# Side-chain replacements in a minibinder against a bacterial cyclic nucleotide-binding domain

Target, a bacterial cyclic nucleotide-binding domain-containing protein: MISPERLRKQPHCAGAPEELLRKVAMLADERPFRKDEGLFEEGMPATHLLFLESGEVNIVYTLGSGHKVTVDTLAAGDVMAWSALLEPHVLTASGVARTDGVCIAIQGEGLRKLCVENPAYGYVMMTQVARTLRDRLTATRIQLAAA

Starting design, a 94-residue minibinder: MSRRERRAAREFYRLMREFVRRLRNADDPVEEFADALRDLVREAQRYGIDPRDSLFRVRRYLRVQAANDPDPNSLPEQLLRLFDGVEEEILAEV

Predicted starting complex, target first:
């Protein structure tokens, strides 16, 4: 369980009522990781939404040839494994730690229920997810433009 | 998205191509890095892009380049080691 005060530092929790914040905290755990650790794997069920609190995580695809390529690198403040919020709840990429660090893992099913029950919170949460996806798309376009 | 925002996005991609080409053609890319990054940030600002956003995008670009280069002392890795200092200098100027 993560303290509500630590969670309030996250953008999606900054304005949340205390009662809601405590419910999110009951779904959340701290997950420290080490360099090169696999945090999540492409094709597996997306059961938790992950917020990167410190460290860096490479987003990796396995190509049709079997080769692996890093398509993005995330840092503190980024959300990952957002498939936990979006059907069919299947991970679309792997996350591999580039450094040691810490993420906050929030149970996806419970979080989805809280978003439905609290639409203002759900809107803020989904806005953060959308910004993450937009930033990733921009980063991908920059890689292509500079190639 | 407004017309100005679409123009800014297209111009940023051009500036990134120019930034990368400038470093590829430099005799010493590490020495050239600070000036190249400063020029990119200033030009992007003329199109309405916040200097912090430009720096964020370039750092993210370099991280991906480094992650895909097996050399632990690749140019992207070297530039990333310098990034914080150069960023601090640029932000003090803008």
């Amino acid at each position: 369980m993560i303290s509500p005060e630590r969670l309030r530092k996250q953008p999606h929790c900054a304005g949340a009522p205390e009662e809601l914040l405590r419910k999110v905290a009951m779904l959340a755990d701290e997950r420290p990781f080490r360099k090169d650790e696999g945090l999540f794997e492409e094709g597996m069920p997306a059961t938790h939404l992950l917020f990167l609190e410190s460290g860096e995580v490479n987003i990796v695809y396995t190509l049709g040839s079997g080769h692996k390529v890093t398509v993005d690198t995330l840092a503190a403040g980024d959300v990952m494994a957002w498939s936990a919020l979006l059907e069919p709840h299947v991970l679309t990429a792997s996350g591999v730690a580039r450094t040691d660090g810490v993420c906050i893992a929030i149970q996806g099913e419970g979080l989805r229920k809280l978003c439905v029950e609290n639409p203002a919170y759900g809107y803020v949460m989904m806005t953060q997810v959308a910004r993450t996806l937009r930033d990733r798309l921009t980063a991908t376009r920059i890689q292509l433009a500079a190639a | 998205m407004s017309r100005r925002e679409r123009r800014a996005a297209r111009e940023f991609y051009r500036l990134m191509r120019e930034f990368v080409r400038r470093l590829r053609n430099a005799d010493d890319p590490v020495e050239e890095f600070a000036d190249a990054l400063r020029d990119l940030v200033r030009e992007a600002q003329r199109y309405g892009i916040d200097p912090r956003d430009s720096l964020f995008r370039v750092r993210r670009y370099l991280r991906v380049q480094a992650a895909n280069d097996p050399d632990p002392n690749s140019l992207p890795e070297q530039l990333l080691r310098l990034f914080d200092g150069v960023e601090e200098e640029i932000l003090a100027e803008v």

The site on the target combined a helical stretch from D135 to A146 with a strand from K68 to L74 and the nearby loop residues E56 and R98. Binder helix 1 lay against the target helix, helix 3 spanned both helix and strand, and helix 4 reached target R98.

Every structure and binding effect described here was computed, not measured. Each variant was made from the best design up to that point, called the template, and compared with it. Replacements always refer to the binder.

## 1. R17M + R63Q + N68L

In the starting design, R17 of helix 1 rested on target A145. On helix 3, R63 formed a salt bridge with target E56 and touched target T73, while N68 lay against target T70 and hydrogen-bonded to its backbone.

Upon these replacements, the complex was predicted to form far less readily, and the template was kept. The variant had no reliable placement on the target. Losing a charge pair and a hydrogen bond together may have been costly, but the three effects could not be separated.

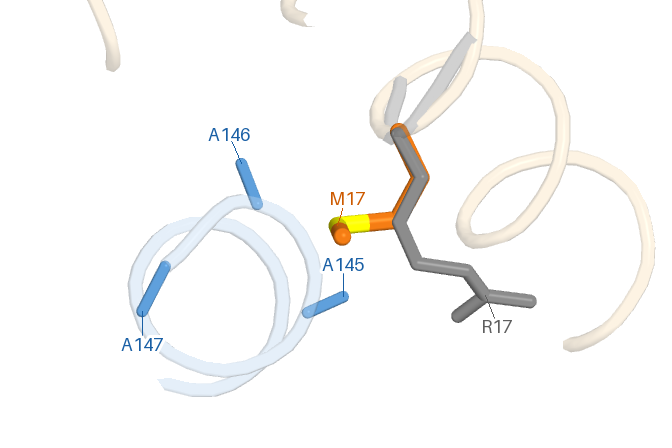
R17M near target A145, A146 and A147, with the variant laid onto the template's pose, the old side chain gray, the new one orange and target residues blue. Throughout, dashed lines are the polar contacts of just the one model drawn; the text follows the consensus of the predictions, so the two can differ.

## 2. N73K

Binder N73 sat in a loop and had no lasting contact with the target.

Against the target, the N73K form performed on a par with the template in the prediction, and was not adopted. The lysine found no partner either, which probably explains why its charge made little difference.

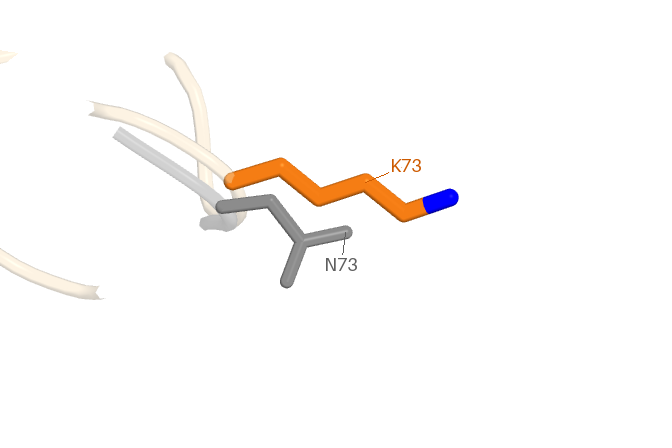
N73K, with no target residue close enough to be drawn.

## 3. E77Q + L80W

Both positions lay on helix 4, where E77 formed a salt bridge with target R98 and L80 grazed the same arginine.

As for E77Q + L80W, the binder ended up with weaker predicted binding, so the template stood. Q77 lost contact, and W80, despite its bulk, still only brushed target R98. Binder R63 also exchanged its salt bridge with target E56 for a hydrogen bond to the backbone of target T73. The missing charge pairs were a plausible cause, though the tryptophan may have contributed.

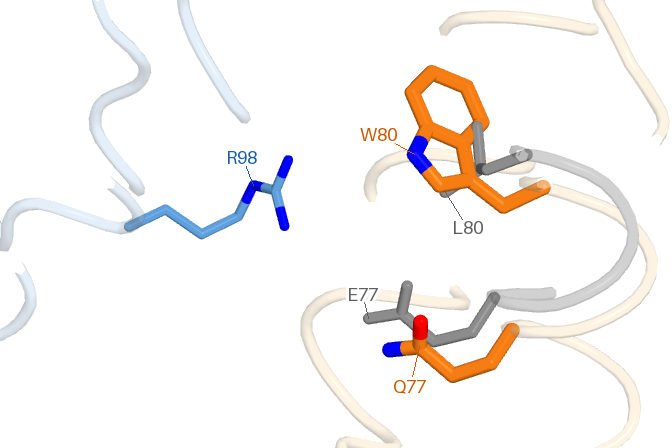
E77Q + L80W beside target R98.

## 4. F12E + R63K

F12 of helix 1 leaned on target I142, and R63 paired with target E56 alongside target T73.

Computationally, this binder bound unfavorably compared with the template and was set aside. E12 made no steady contact. K63 kept the salt bridge and the contact with target T73, but also pressed against the like-charged target R98. Elsewhere, binder R57 left target T138 and I142, R60 shifted from target D135 toward T73 and L74, and R24 bonded to the backbone of target A145. Poorer cover for the hydrophobic target I142 and repulsion at the lysine were both possible reasons.

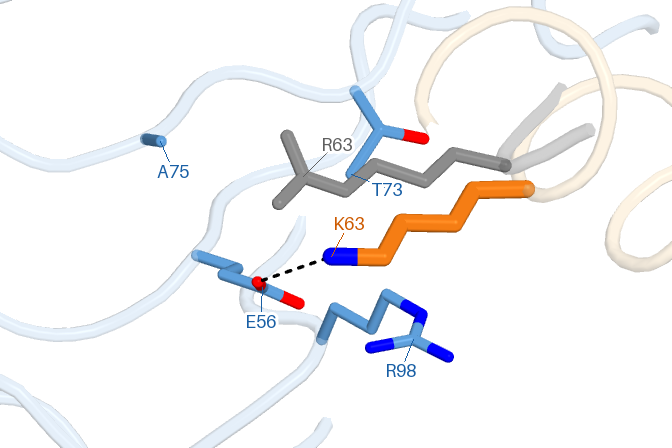
R63K among target E56, T73, A75 and R98.

## 5. D53K

D53, on helix 3, had no steady partner on the target.

Upon D53K, the modelled complex formed more readily, and this variant became the template. K53 made no lasting contact either, so the contacts did not explain the gain. Removing the negative charge may have helped at longer range or within the binder itself.

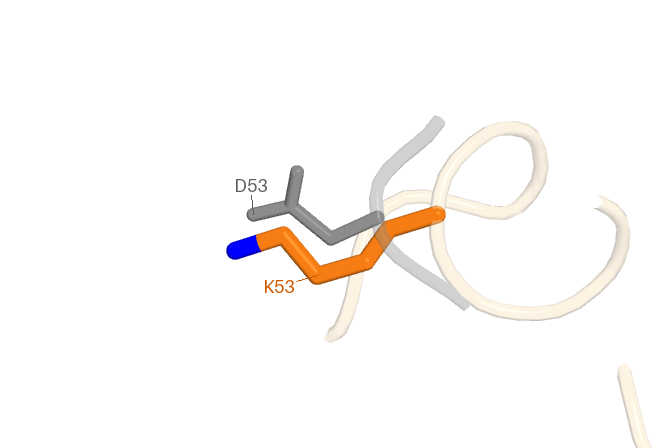
D53K, with no target residue within drawing range.

## 6. M16L + L80W

M16 of helix 1 lay against target I142, while L80 just reached target R98.

Against the target, this form was predicted to perform far worse than the template, which was retained. No dependable bound arrangement emerged. Since L80W had been compatible with a defined complex in variant 3, suspicion fell on M16L, although it was not tested alone. Branched leucine may not fit where the slender, flexible methionine did.

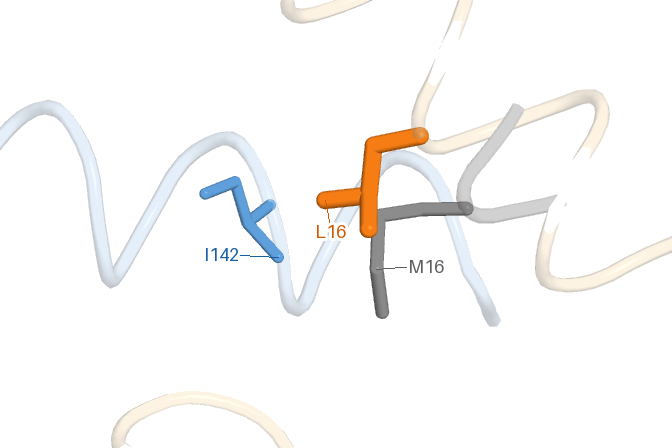
M16L beside target I142.

## 7. R52E + F56Y

Neither R52 nor F56, both on helix 3, was in steady contact with the target.

As for R52E + F56Y, the binder ended up binding better in the model, and both replacements were carried forward. E52 stayed clear of the target, and Y56 lightly touched target D78. A tyrosine hydroxyl could suit such a polar neighbor, but so faint a contact explained little, and either replacement could have been responsible.

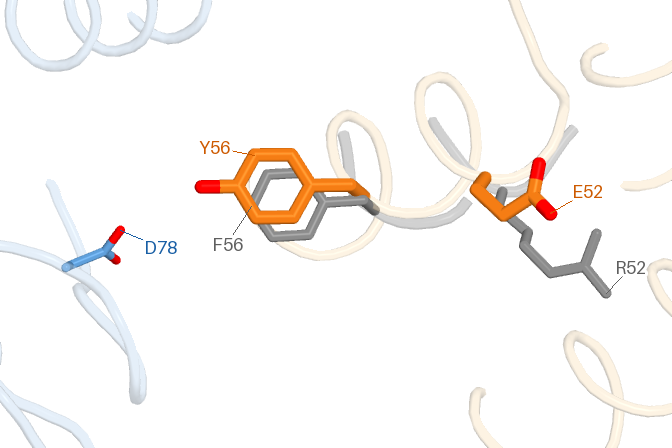
F56Y + R52E, shown with target D78.

## 8. A9Q + R57W

A9 of helix 1 had no regular contact. In this template, R57 of helix 3 rested only on target I142.

Computationally, the binder carrying A9Q + R57W bound favorably compared with the template and took its place. Q9 merely brushed target R141, whereas W57 spread across target D135, T138, A139 and I142. Binder R60 moved away from the like-charged target R136, and R63 settled against target E56, though near target R98. The broad indole ring, covering neighboring turns of the target helix, seemed the likelier source of the gain.

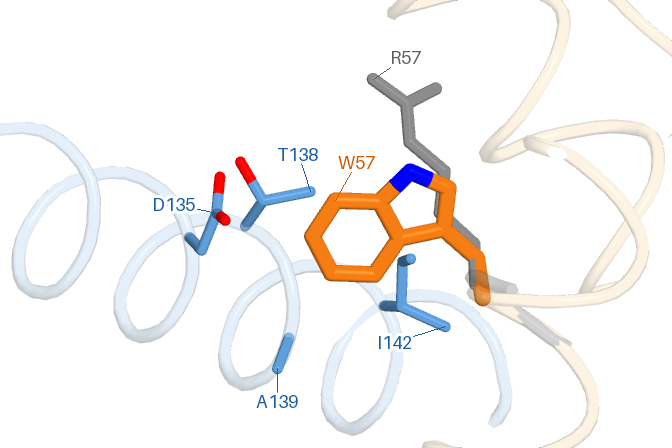
R57W against target D135, T138, A139 and I142.

## 9. F12L + R60V

F12 covered part of target I142. R60 of helix 3 formed a salt bridge with target D72 and lay along target D135 and A139.

Upon F12L + R60V, the complex was expected to form far less readily, and the pair was dropped. L12 scarcely reached target I142, and V60 only skimmed target D72, A139 and Q143. Binder R63 also eased away from target E56 and R98. Both new side chains were smaller, and valine could not pair with an aspartate, so lost packing and lost charge attraction probably combined.

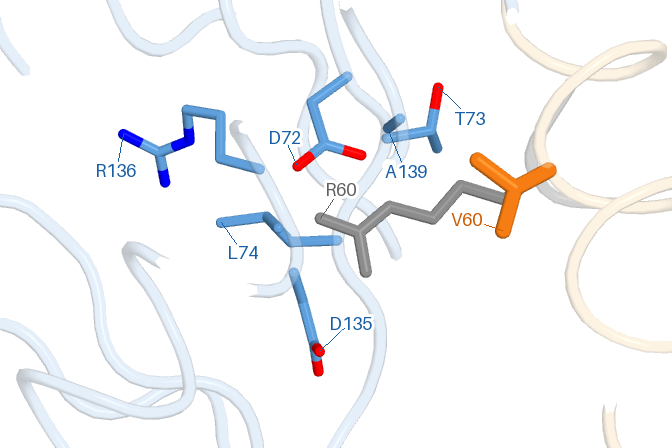
R60V near target D72, T73, L74, D135, R136 and A139.

## 10. F12R + R17M

On helix 1, F12 sat against target I142 and R17 against target A145.

Against the target, the F12R + R17M form performed far worse than the template in the calculation and was discarded. R12 left target I142 and only grazed D135, while M17 touched both I142 and A145. Binder R24 gained a bond to the backbone of target A146, but Y13 lost target A145, R60 lost target A139 and neared R136, and the salt bridge from E77 to target R98 disappeared. Every replacement of F12 had accompanied a decline, suggesting that its aromatic ring mattered, although it was never replaced alone.

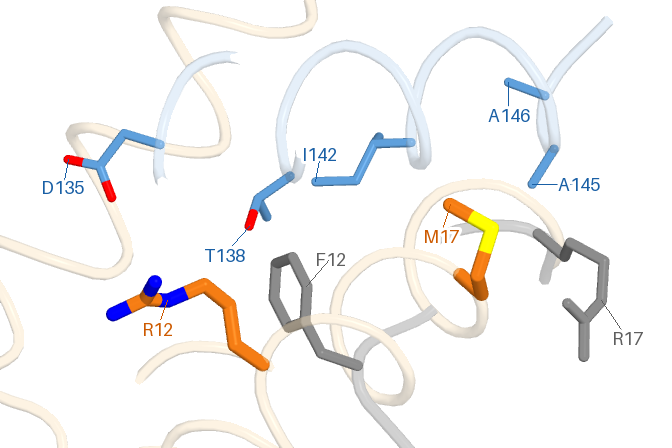
R17M + F12R with target D135, T138, I142, A145 and A146.

## 11. W57V

The template's W57 lay across target D135, T138, A139 and I142.

As for W57V, the binder ended up with far weaker predicted binding, and tryptophan stayed. Valine reached only target I142. This single replacement isolated the position: being hydrophobic was apparently not enough without the size to span the patch.

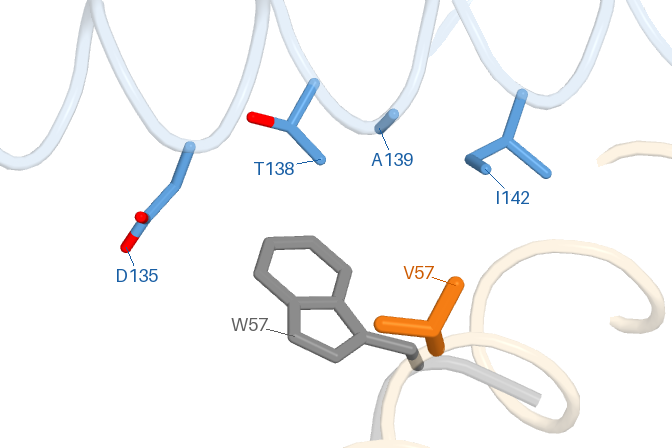
W57V facing target D135, T138, A139 and I142.

## 12. M16Q

M16 offered a nonpolar side chain to target I142.

Computationally, the binder carrying M16Q bound very unfavorably compared with the template, which remained. The model could not settle on a trustworthy pose. Glutamine resembles methionine in length, but its amide is poorly suited to burial against isoleucine. Together with variant 6, this suggested that the position needed both nonpolar character and the right shape.

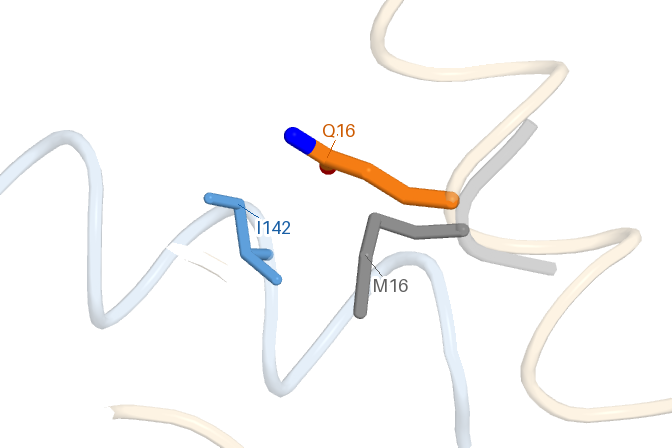
M16Q near target I142, with the variant superimposed on the template's pose.

## 13. Q9K

Q9 had only a glancing contact with target R141.

Upon Q9K, the complex was predicted to form about as readily, and glutamine was kept. K9 brushed target T138 instead. The position seemed peripheral, which further pointed to R57W as the main contributor in variant 8.

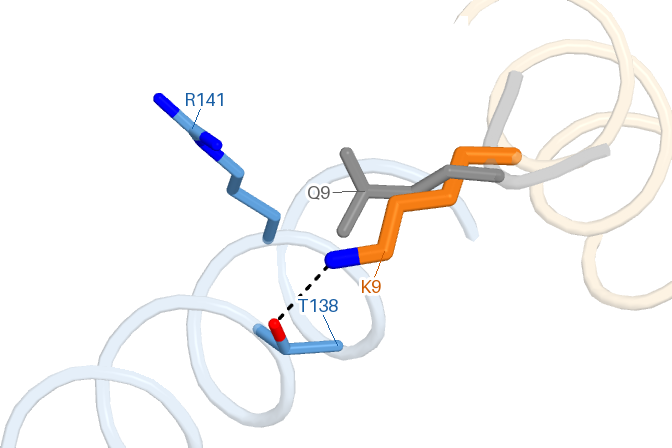
Q9K near target T138 and R141.

## 14. R17K + W57Q

R17 rested on target A145, and W57 covered the target helix from D135 to I142.

Against the target, this form was computed to perform worse than the template and was not taken up. K17 only skimmed target A145 and A146, and Q57 retained just I142. Binder R63 also lost its close packing on target E56. As with valine, the shrunken footprint at position 57 was a likely cause, though R17K may have shared in it.

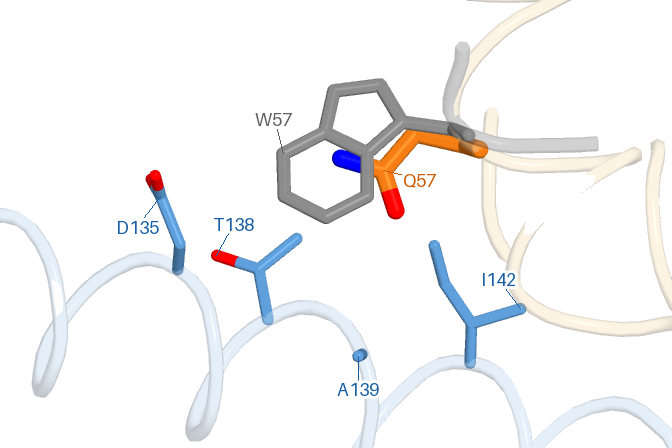
W57Q opposite target D135, T138, A139 and I142.

## 15. N68F + L80S

N68 touched target T70 and hydrogen-bonded to its backbone, while L80 lay at the fringe of target R98.

As for N68F + L80S, the binder ended up binding far worse in the prediction, leaving the template unchanged. F68 lay on target V69 and T70 without the hydrogen bond, and S80 lost contact. Binder R60 approached target R136, and R63 drew back from target E56 and R98. An exposed strand backbone generally prefers a polar partner, which would also fit N68L in variant 1. However, serine at position 80 might have weakened the binder's own packing.

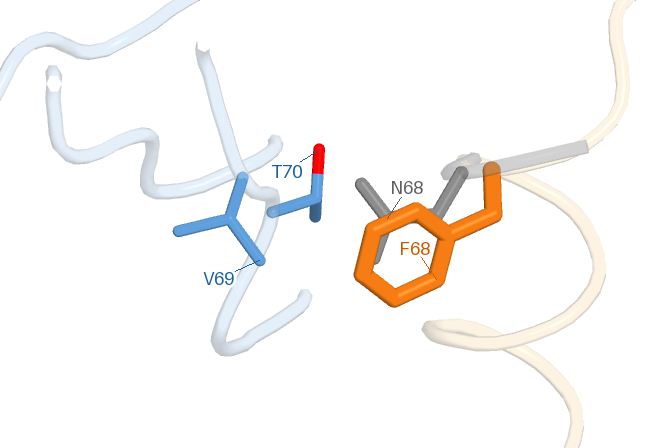
N68F beside target V69 and T70.

## 16. Y61F

Y61 of helix 3 lay against target I142, Q143 and A146, and its backbone hydrogen-bonded to Q143.

Computationally, the binder carrying Y61F bound comparably to the template, so tyrosine was retained. F61 preserved all these contacts, including the hydrogen bond, which did not involve the side chain. The hydroxyl therefore appeared dispensable.

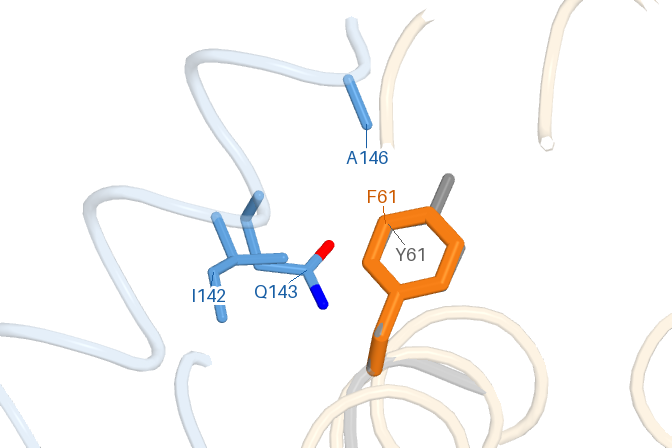
Y61F against target I142, Q143 and A146.

## 17. V20A + K53Y + A67G

V20 of helix 1 touched target A146. On helix 3, K53 had no steady contact and A67 rested on target T70.

Upon these replacements, the modelled complex formed more readily, and the variant became the template. A20 still touched target A146, Y53 grazed target T138, and the backbone of G67 hydrogen-bonded to target T70. Binder R24 bonded to the backbone of target A146 and V64 reached target T70, while R60 lost its packing on target D135 and A139 and neared R136. Smaller side chains may have let the backbones approach more closely, but no single replacement could be credited.

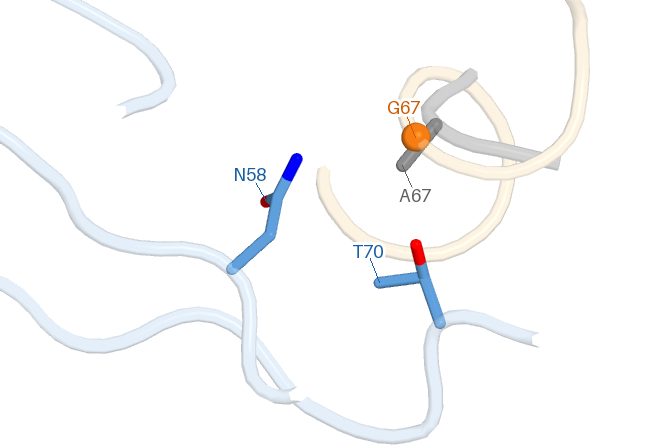
A67G near target N58 and T70.

## The resulting design

Variant 17 was the best overall, with a confidently modelled interface and far better predicted binding than the start. It carried A9Q + V20A + R52E + D53Y + F56Y + R57W + A67G.

Final sequence: MSRRERRAQREFYRLMREFARRLRNADDPVEEFADALRDLVREAQRYGIDPEYSLYWVRRYLRVQAGNDPDPNSLPEQLLRLFDGVEEEILAEV

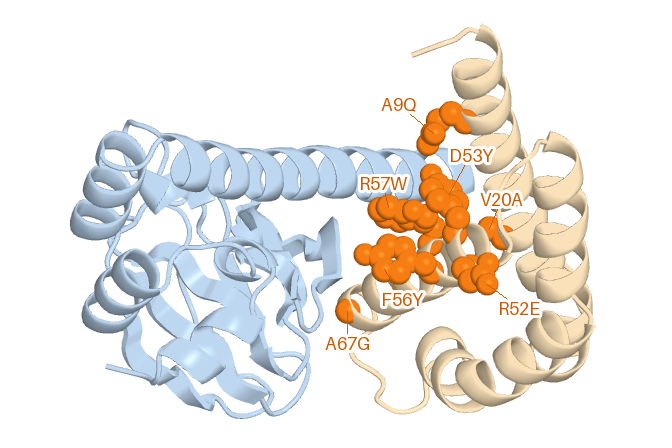
The whole final complex, with the target pale blue, the binder pale orange and the side chains that differ from the start as orange spheres.

## What this target wants from a binder

The predictions favored nonpolar cover for the target helix around I142, supplied by binder F12, Y13, M16, W57 and Y61. The clearest evidence was for methionine at position 16 and the broad tryptophan ring at 57. Phenylalanine appeared preferable at 12, and either tyrosine or phenylalanine served at 61.

Along the target strand, they favored backbone hydrogen bonds to T70 from binder N68 and G67, with V64 packed alongside. The best design also kept a small residue at 20 and salt bridges from binder R60, R63 and E77 to target D72, E56 and R98, respectively. These preferences were less certain because they rested on combined replacements. Binder positions 9 and 73 tolerated lysine, while the gains involving 52, 53 and 56 remained largely unexplained.

The predictions argued against shrinking the side chains around target I142 or making them polar, against giving up the salt bridges, and against trading the hydrogen bond at binder position 68 for hydrophobic bulk.